Side-chain swaps in a minibinder against a UrcA family protein

The starting design is an 81-residue minibinder that lays two helices against strands and loops of a UrcA family protein from an unclassified Phenylobacterium. Every structure and binding outcome described here comes from computational prediction, not from measurement.

Target sequence: MRLAAALATGLMLSMFTAGSASAMEPVVAKLRAATEKKVKFVAAGTIFQSEGTQCVAAVPNYRTITLEACRQLSRRFGAIDSLGDARRSLSSEKLATCNGSRA

Starting design: SLRAEIEAIRRYLRELIAIEYDLLQQIIAVGDALEADPGGELAAAYRRRIAELYFIYFRYDGPYAYWYRIKESLEARLAAQ

In silico complex, binder last:
């Protein structure tokens, strides 16, 4: 009986903090060079918030993990080490294209 | 003509991007206001406003994705000539 009550309480808290968050898996861009300060901006129809070596899009869409998003991030921050979420990321081919545009 | 159709779609997509950009800038602004006083009296209203703005944004993003695909199809047909 005590275990059931504890599980129910813990489950409720987990649902409020985690359940809906899984439907909004964030996209993370890893930057080669750290950014100086926290900044929010729009790239490829996506709001990113950048701090340190990361740019995070909390509300991504179909345009967020794309070559165009990478290009817009790269113009702002230089080389992009990765762009993706927990399940998929921009292909190494597209990433190389994004970073190769340095010229 | 095929070129004329492609250009019309490109113009429409540019209009949609401008609307989407403005909505996203509004979301950033309301988010800044919320972050400045997250326990304040207006915090719940700001969260609701952000949700409303995203709802509106996603209504434009659907048509953008649709017409973008059609544009790519027409461009491929033009290139195949």
């Amino acid at each position: 009986m005590r275990l059931a009550a504890a599980l129910a309480t813990g489950l409720m808290l987990s649902m409020f903090t985690a359940g809906s968050a899984s439907a909004m898996e964030p996209v993370v861009a890893k930057l080669r060079a750290a950014t100086e300060k926290k900044v929010k901006f729009v790239a490829a129809g996506t709001i990113f918030q950048s701090e340190g070596t990361q740019c995070v899009a909390a509300v991504p869409n179909y345009r967020t993990i794309t070559l165009e998003a990478c290009r817009q991030l790269s113009r702002r921050f230089g080389a992009i080490d990765s762009l993706g979420d927990a399940r998929r990321s921009l292909s190494s081919e597209k990433l190389a294209t994004c970073n190769g545009s340095r010229a | 003509s095929l070129r004329a159709e492609i250009e019309a779609i490109r113009r429409y997509l540019r209009e949609l991007i401008a609307i989407e950009y403005d909505l996203l800038q509004q979301i950033i602004a309301v988010g800044d206001a919320l972050e400045a006083d997250p326990g304040g009296e207006l915090a719940a209203a700001y969260r609701r406003r952000i949700a409303e703005l995203y709802f509106i944004y996603f209504r434009y993003d659907g048509p953008y994705a649709y017409w973008y695909r059609i544009k790519e199809s027409l461009e491929a047909r033009l290139a195949a000539q």

On the binder's first helix, Tyr21, Leu24, Ile27 and Ile28 cover a largely hydrophobic patch around target Val42 and Ile47. Acidic binder residues flank them: Asp32 and Glu35 pair with target Lys40, and Glu20 with target Arg63. On the second helix, Tyr54 and Phe58 rest on target Val59, while Tyr57 hydrogen-bonds to target Asn61 and the backbone of Gly45. Binder Asp61, Tyr64 and Ala65 meet the target loop carrying Tyr62 and Arg63. Each mutant is built on and compared with the parent sequence, meaning the best design so far.

Glu35Gln is predicted to impair binding. The binder's glutamate forms a salt bridge with target Lys40, whereas glutamine, similar in size but neutral, offers only a hydrogen bond. The charge itself therefore seems useful here, and Glu35 stays.

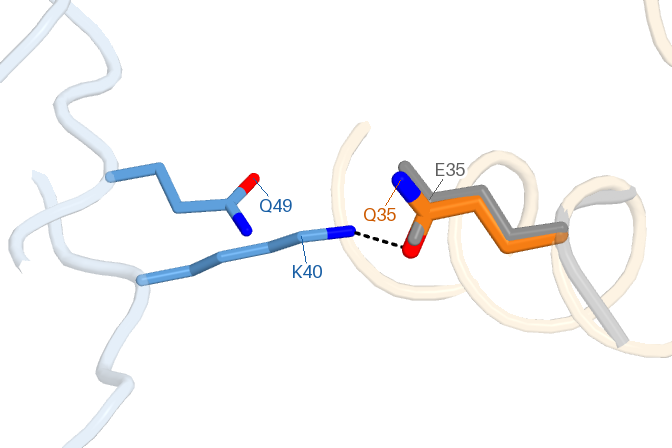
Glu35Gln near target Lys40 and Gln49, with the old side chain in gray, the new one in orange and target residues in blue. The close-ups each come from a single predicted structure, whose polar contacts are dashed; the text goes by what most predictions agree on, which may be fewer bonds.

Asp61Ala leaves predicted binding about the same. The binder's aspartate lies against target Tyr62, which the shorter alanine hardly reaches. The binder shifts, however, and its Tyr64 settles against that same ring, perhaps making up for the loss. The swap is not kept.

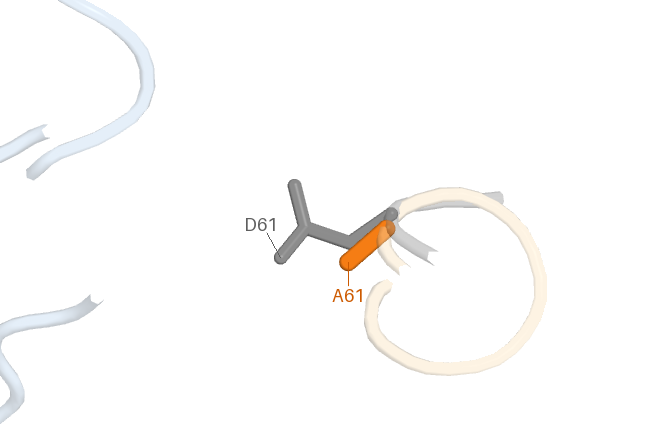
Asp61Ala, with the old binder laid onto the new pose.

Leu24Tyr+Ile28Tyr+Asp61Ile is predicted to impair binding severely, and the parent sequence stands. The mutant cannot be placed reliably on the target, so only the old contacts offer clues. Binder Leu24 fits against target Val42, Gly45 and Ile47, and binder Ile28 against target Lys40, Phe41 and Ile47. Bulky tyrosines with polar tips may not fit there, though no single swap can be blamed.

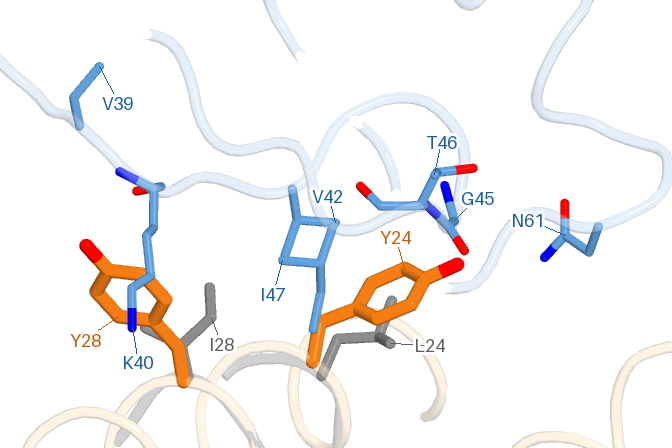
Leu24Tyr and Ile28Tyr laid onto the earlier pose, near target Lys40, Val42, Gly45 and Ile47.

Ile27Phe is predicted to impair binding greatly. The binder's isoleucine sits against target Ile47, and with phenylalanine no dependable binding arrangement emerges. Both side chains are hydrophobic, so the likely problem is shape: a broad, rigid ring cannot always occupy the space of a compact, branched chain. Ile27 is retained.

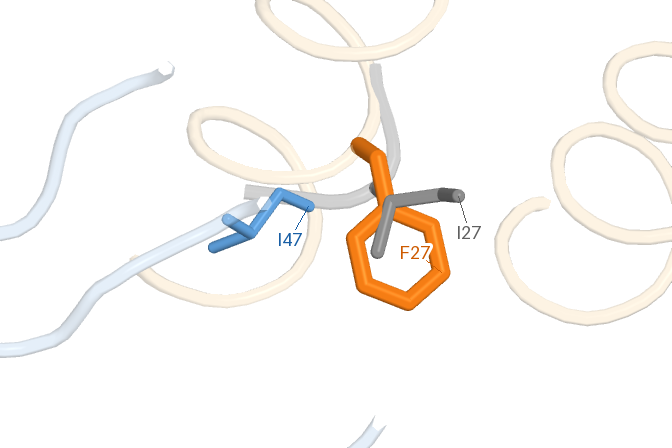
Ile27Phe beside target Ile47.

For Leu24Tyr+Tyr54Trp+Phe58Val, the prediction is sharply impaired binding. The mutant has no trustworthy placement and is set aside. It enlarges binder Leu24 on the hydrophobic patch and reshapes the aromatic pair over target Val59, making one member larger and the other smaller. Both mutants containing Leu24Tyr fare badly, which casts suspicion on that swap without isolating it.

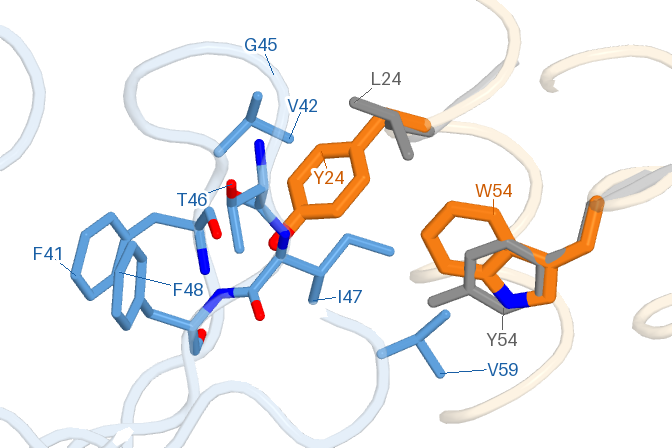
Leu24Tyr and Tyr54Trp laid onto the earlier pose, near target Val42, Gly45, Ile47 and Val59.

With Asp61Phe, predicted binding is essentially unchanged. The new ring touches target Asn61 as well as Tyr62, but binder Tyr64 loses contact with target Arg63, and binder Ala65 with target Tyr62. The local gain and the neighboring losses may cancel, which is why a swap must be judged across the whole interface. Asp61 remains.

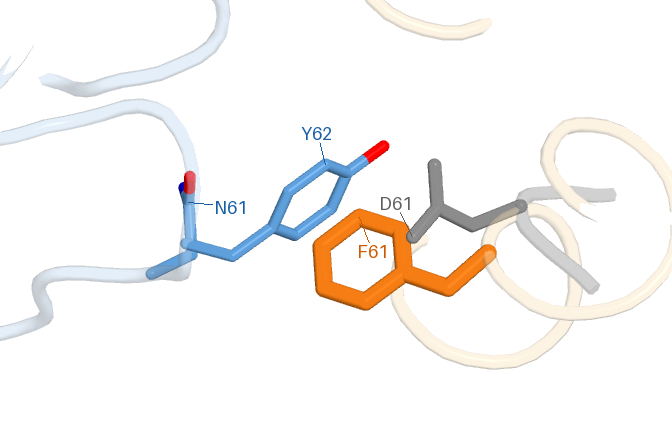
Asp61Phe with target Asn61 and Tyr62.

Gly31Met+Phe55Arg+Ala65Thr is predicted to improve binding. Binder Gly31 only grazes target Lys40, whereas methionine lies against it, plausibly using the lysine's hydrocarbon stem as a nonpolar surface. Binder position 55 has no consistent target contact before or after, and Thr65 rests on target Tyr62 as alanine does. Methionine offers the most visible explanation, but the credit belongs to the group. All three swaps enter the parent sequence.

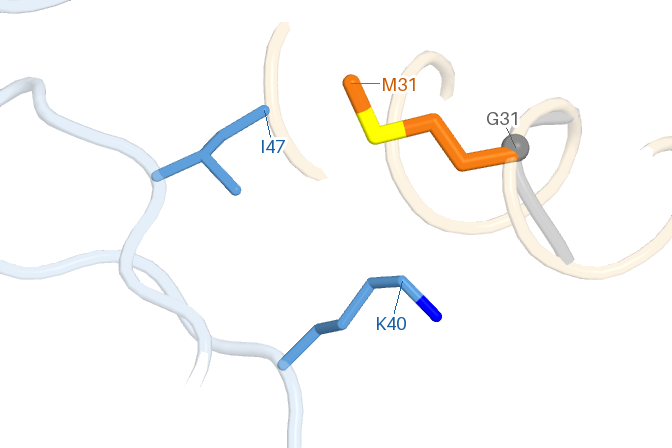
Gly31Met with target Lys40 and Ile47.

Tyr68Leu makes little difference to predicted binding. The binder shifts its position, but in this comparison neither tyrosine nor leucine holds a lasting contact with the target, so there seems to be little to lose. Tyr68 is left in place.

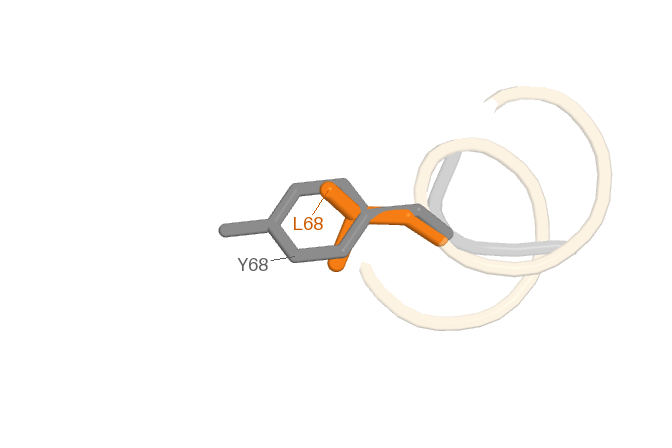
Tyr68Leu, with the old binder laid onto the new pose.

Predicted binding also holds level with Arg48Tyr. This position on the binder's second helix does not engage the target steadily with either side chain, which probably explains why trading a positive charge for an aromatic ring matters so little. The swap is not carried forward.

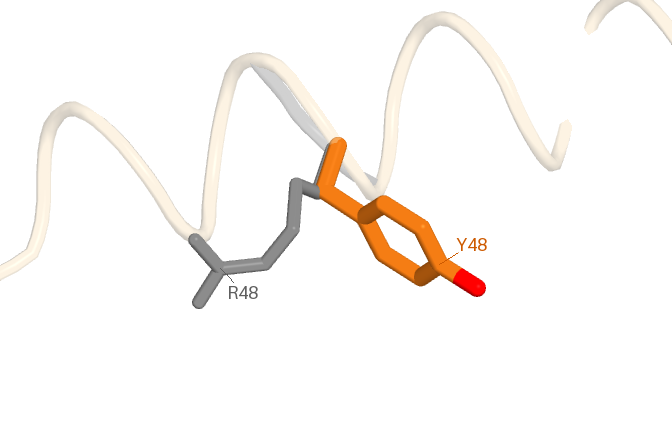
Arg48Tyr, with the old binder laid onto the new pose.

Ile17Val+Ile28Glu+Tyr54Phe is predicted to impair binding heavily. No reliable complex is obtained, and the mutant is dropped. Two swaps are chemically mild, trimming binder Ile17, which only brushes target Arg63, and removing the hydroxyl from binder Tyr54 over target Val59. Ile28Glu instead puts a charge where the binder meets target Phe41 and Ile47. Stripping water from a carboxylate is costly, so this swap is the leading suspect despite nearby target Lys40, although it is not tested alone.

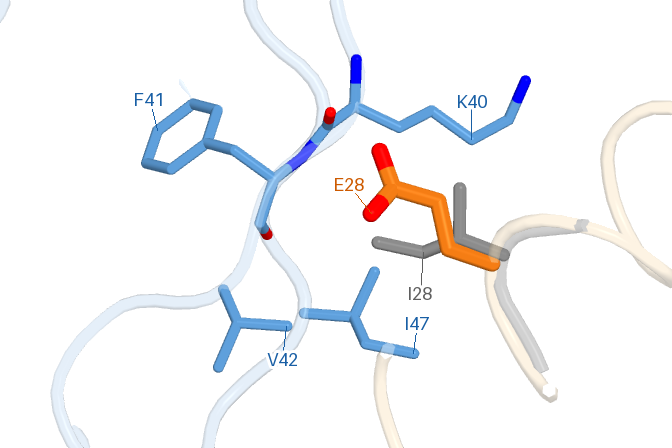
Ile28Glu laid onto the earlier pose, with target Lys40, Phe41, Val42 and Ile47.

Tyr21Val is predicted to improve binding and joins the parent sequence. The binder's tyrosine leans on target Val42, while valine scarcely touches it, so the contacts do not explain the gain. One possibility is that the smaller side chain lets the surrounding helix sit more comfortably.

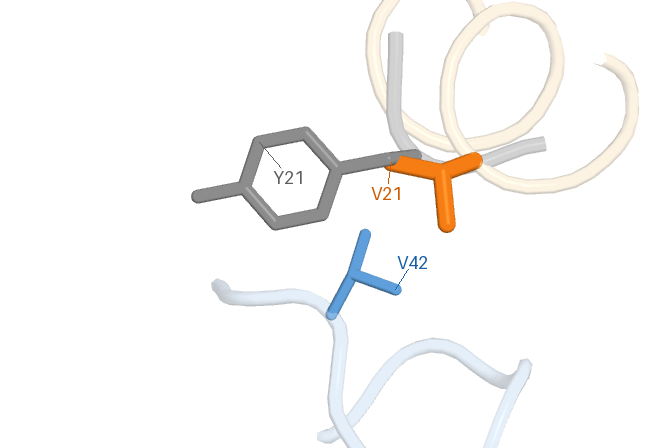
Tyr21Val beside target Val42.

Arg48Val has no appreciable effect on predicted binding and is not adopted. Valine, like arginine and tyrosine at this binder position, finds no regular partner on the target. Similar results with such different side chains suggest that the position contributes little to recognition.

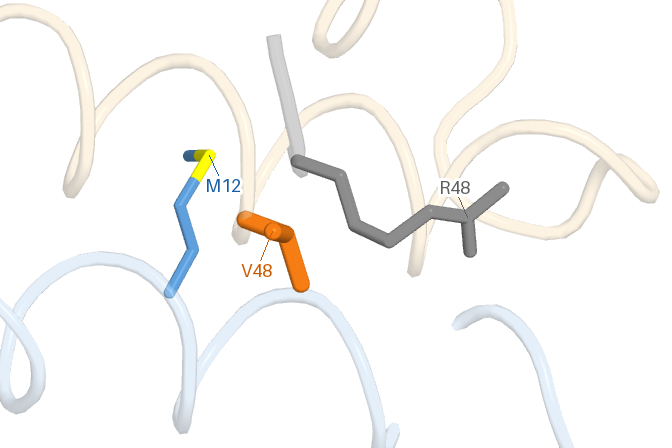
Arg48Val with target Met12.

Asp32Tyr+Phe58Asn+Asp61Glu is predicted to impair binding by a wide margin. Binder Tyr32 lies against target Lys40 and hydrogen-bonds to its backbone, but the salt bridge is gone. Binder Asn58 gives up the contact that phenylalanine makes with target Val59. In the current parent sequence, Asp61 forms a salt bridge with target Arg63, and glutamate preserves it. The losses at positions 32 and 58 are thus the likelier causes, in unknown proportion. None of the swaps is kept.

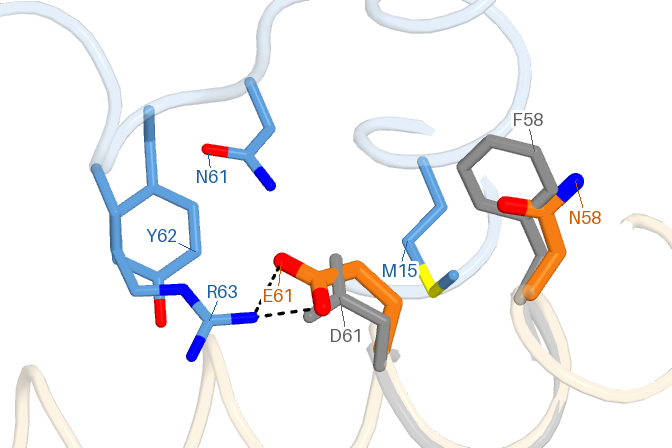
Asp61Glu and Phe58Asn with target Met15, Asn61, Tyr62 and Arg63.

With Ile17Asp, binding is predicted to improve. The binder's isoleucine makes only glancing contact with target Gly45 and Arg63, whereas aspartate forms a salt bridge with that arginine. An underused hydrophobic side chain gives way to one that complements the nearby positive charge, the probable source of the gain. Asp17 becomes part of the parent sequence.

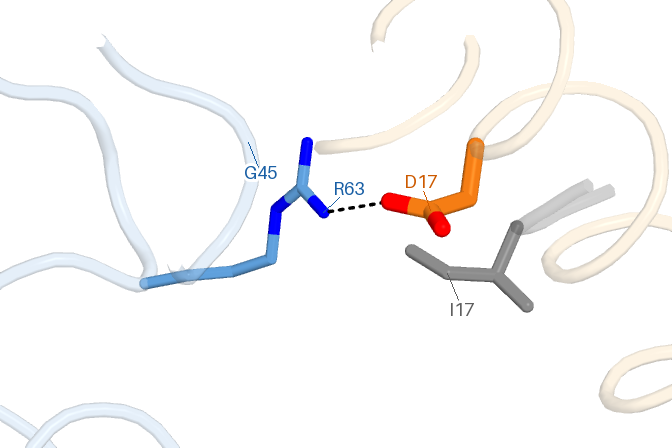
Ile17Asp with target Gly45 and Arg63.

Tyr64Asn is predicted to impair binding. The binder's tyrosine lies against target Arg63, while asparagine hydrogen-bonds to target Tyr62 instead. The binder also moves, and contacts that the current parent sequence makes with target Tyr62 disappear: packing by Arg69 and a hydrogen bond from Glu72. The aromatic ring may help position this stretch of helix against the loop, and Tyr64 stays.

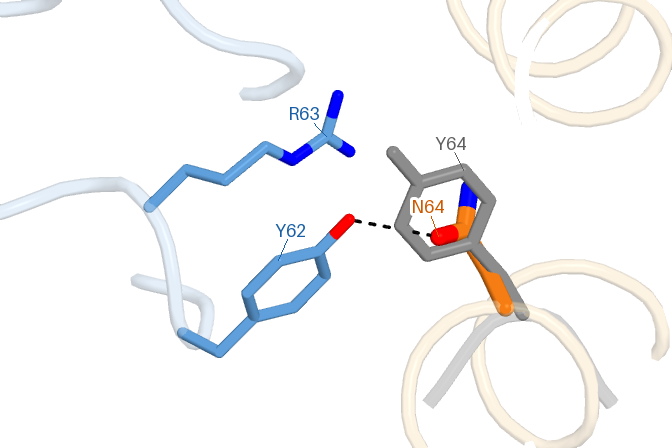
Tyr64Asn with target Tyr62 and Arg63.

Asp32Asn is roughly neutral for predicted binding and is not taken up. The binder's salt bridge with target Lys40 becomes a hydrogen bond, which apparently suffices here. The same chemical change is unfavorable at position 35, albeit in an earlier parent sequence, so acids sharing a partner need not matter equally.

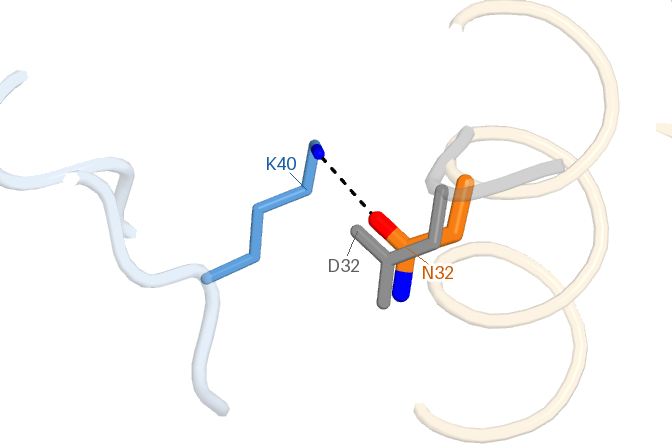
Asp32Asn beside target Lys40.

The best design in the series carries Ile17Asp+Tyr21Val+Gly31Met+Phe55Arg+Ala65Thr. It is predicted to bind far better than the starting design, and its interface is modelled with confidence.

Final design: SLRAEIEAIRRYLRELDAIEVDLLQQIIAVMDALEADPGGELAAAYRRRIAELYRIYFRYDGPYTYWYRIKESLEARLAAQ

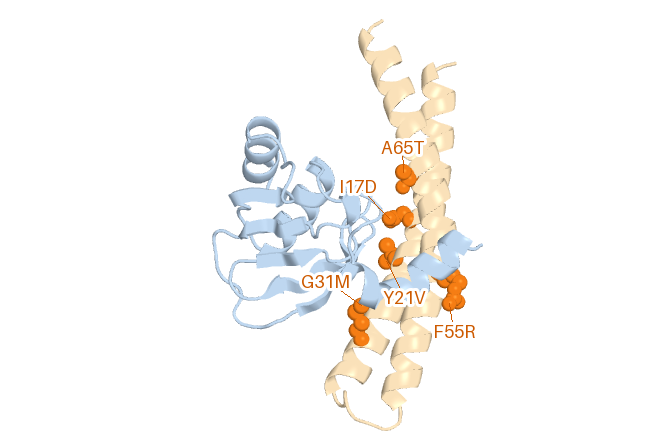
The whole final complex, with the target in pale blue, the binder in pale orange and the side chains that differ from the start as orange spheres.

Against this target, the predictions favor compact aliphatic side chains at binder positions 24, 27 and 28, covering the strand surface around target Phe41, Val42 and Ile47. Phenylalanine at 27 is strongly disfavored, as are the combinations placing tyrosine at 24 or tyrosine or glutamate at 28. At neighboring position 21, valine is preferred to tyrosine.

On either side of that patch, the predictions favor acids facing the target's positive charges. Binder Asp17, Glu20 and Asp61 pair with target Arg63, although position 61 tolerates alanine or phenylalanine in the starting design. At target Lys40, binder position 35 does better with its charge, while position 32 accepts a neutral amide. Binder Met31 adds packing there, with its benefit seen only alongside Arg55 and Thr65.

Along the target's loops, the favored design keeps its aromatic residues: Tyr54 and Phe58 on target Val59, Tyr57 hydrogen-bonded to target Gly45 and Asn61, and Tyr64 on target Arg63. Binder Thr65, Tyr68, Arg69 and Glu72 gather around target Tyr62. Of these aromatics, Tyr64 has the clearest individual support, while Tyr68 appears replaceable. The predictions argue against trading the ring at 64, and probably the one at 58, for a small polar side chain.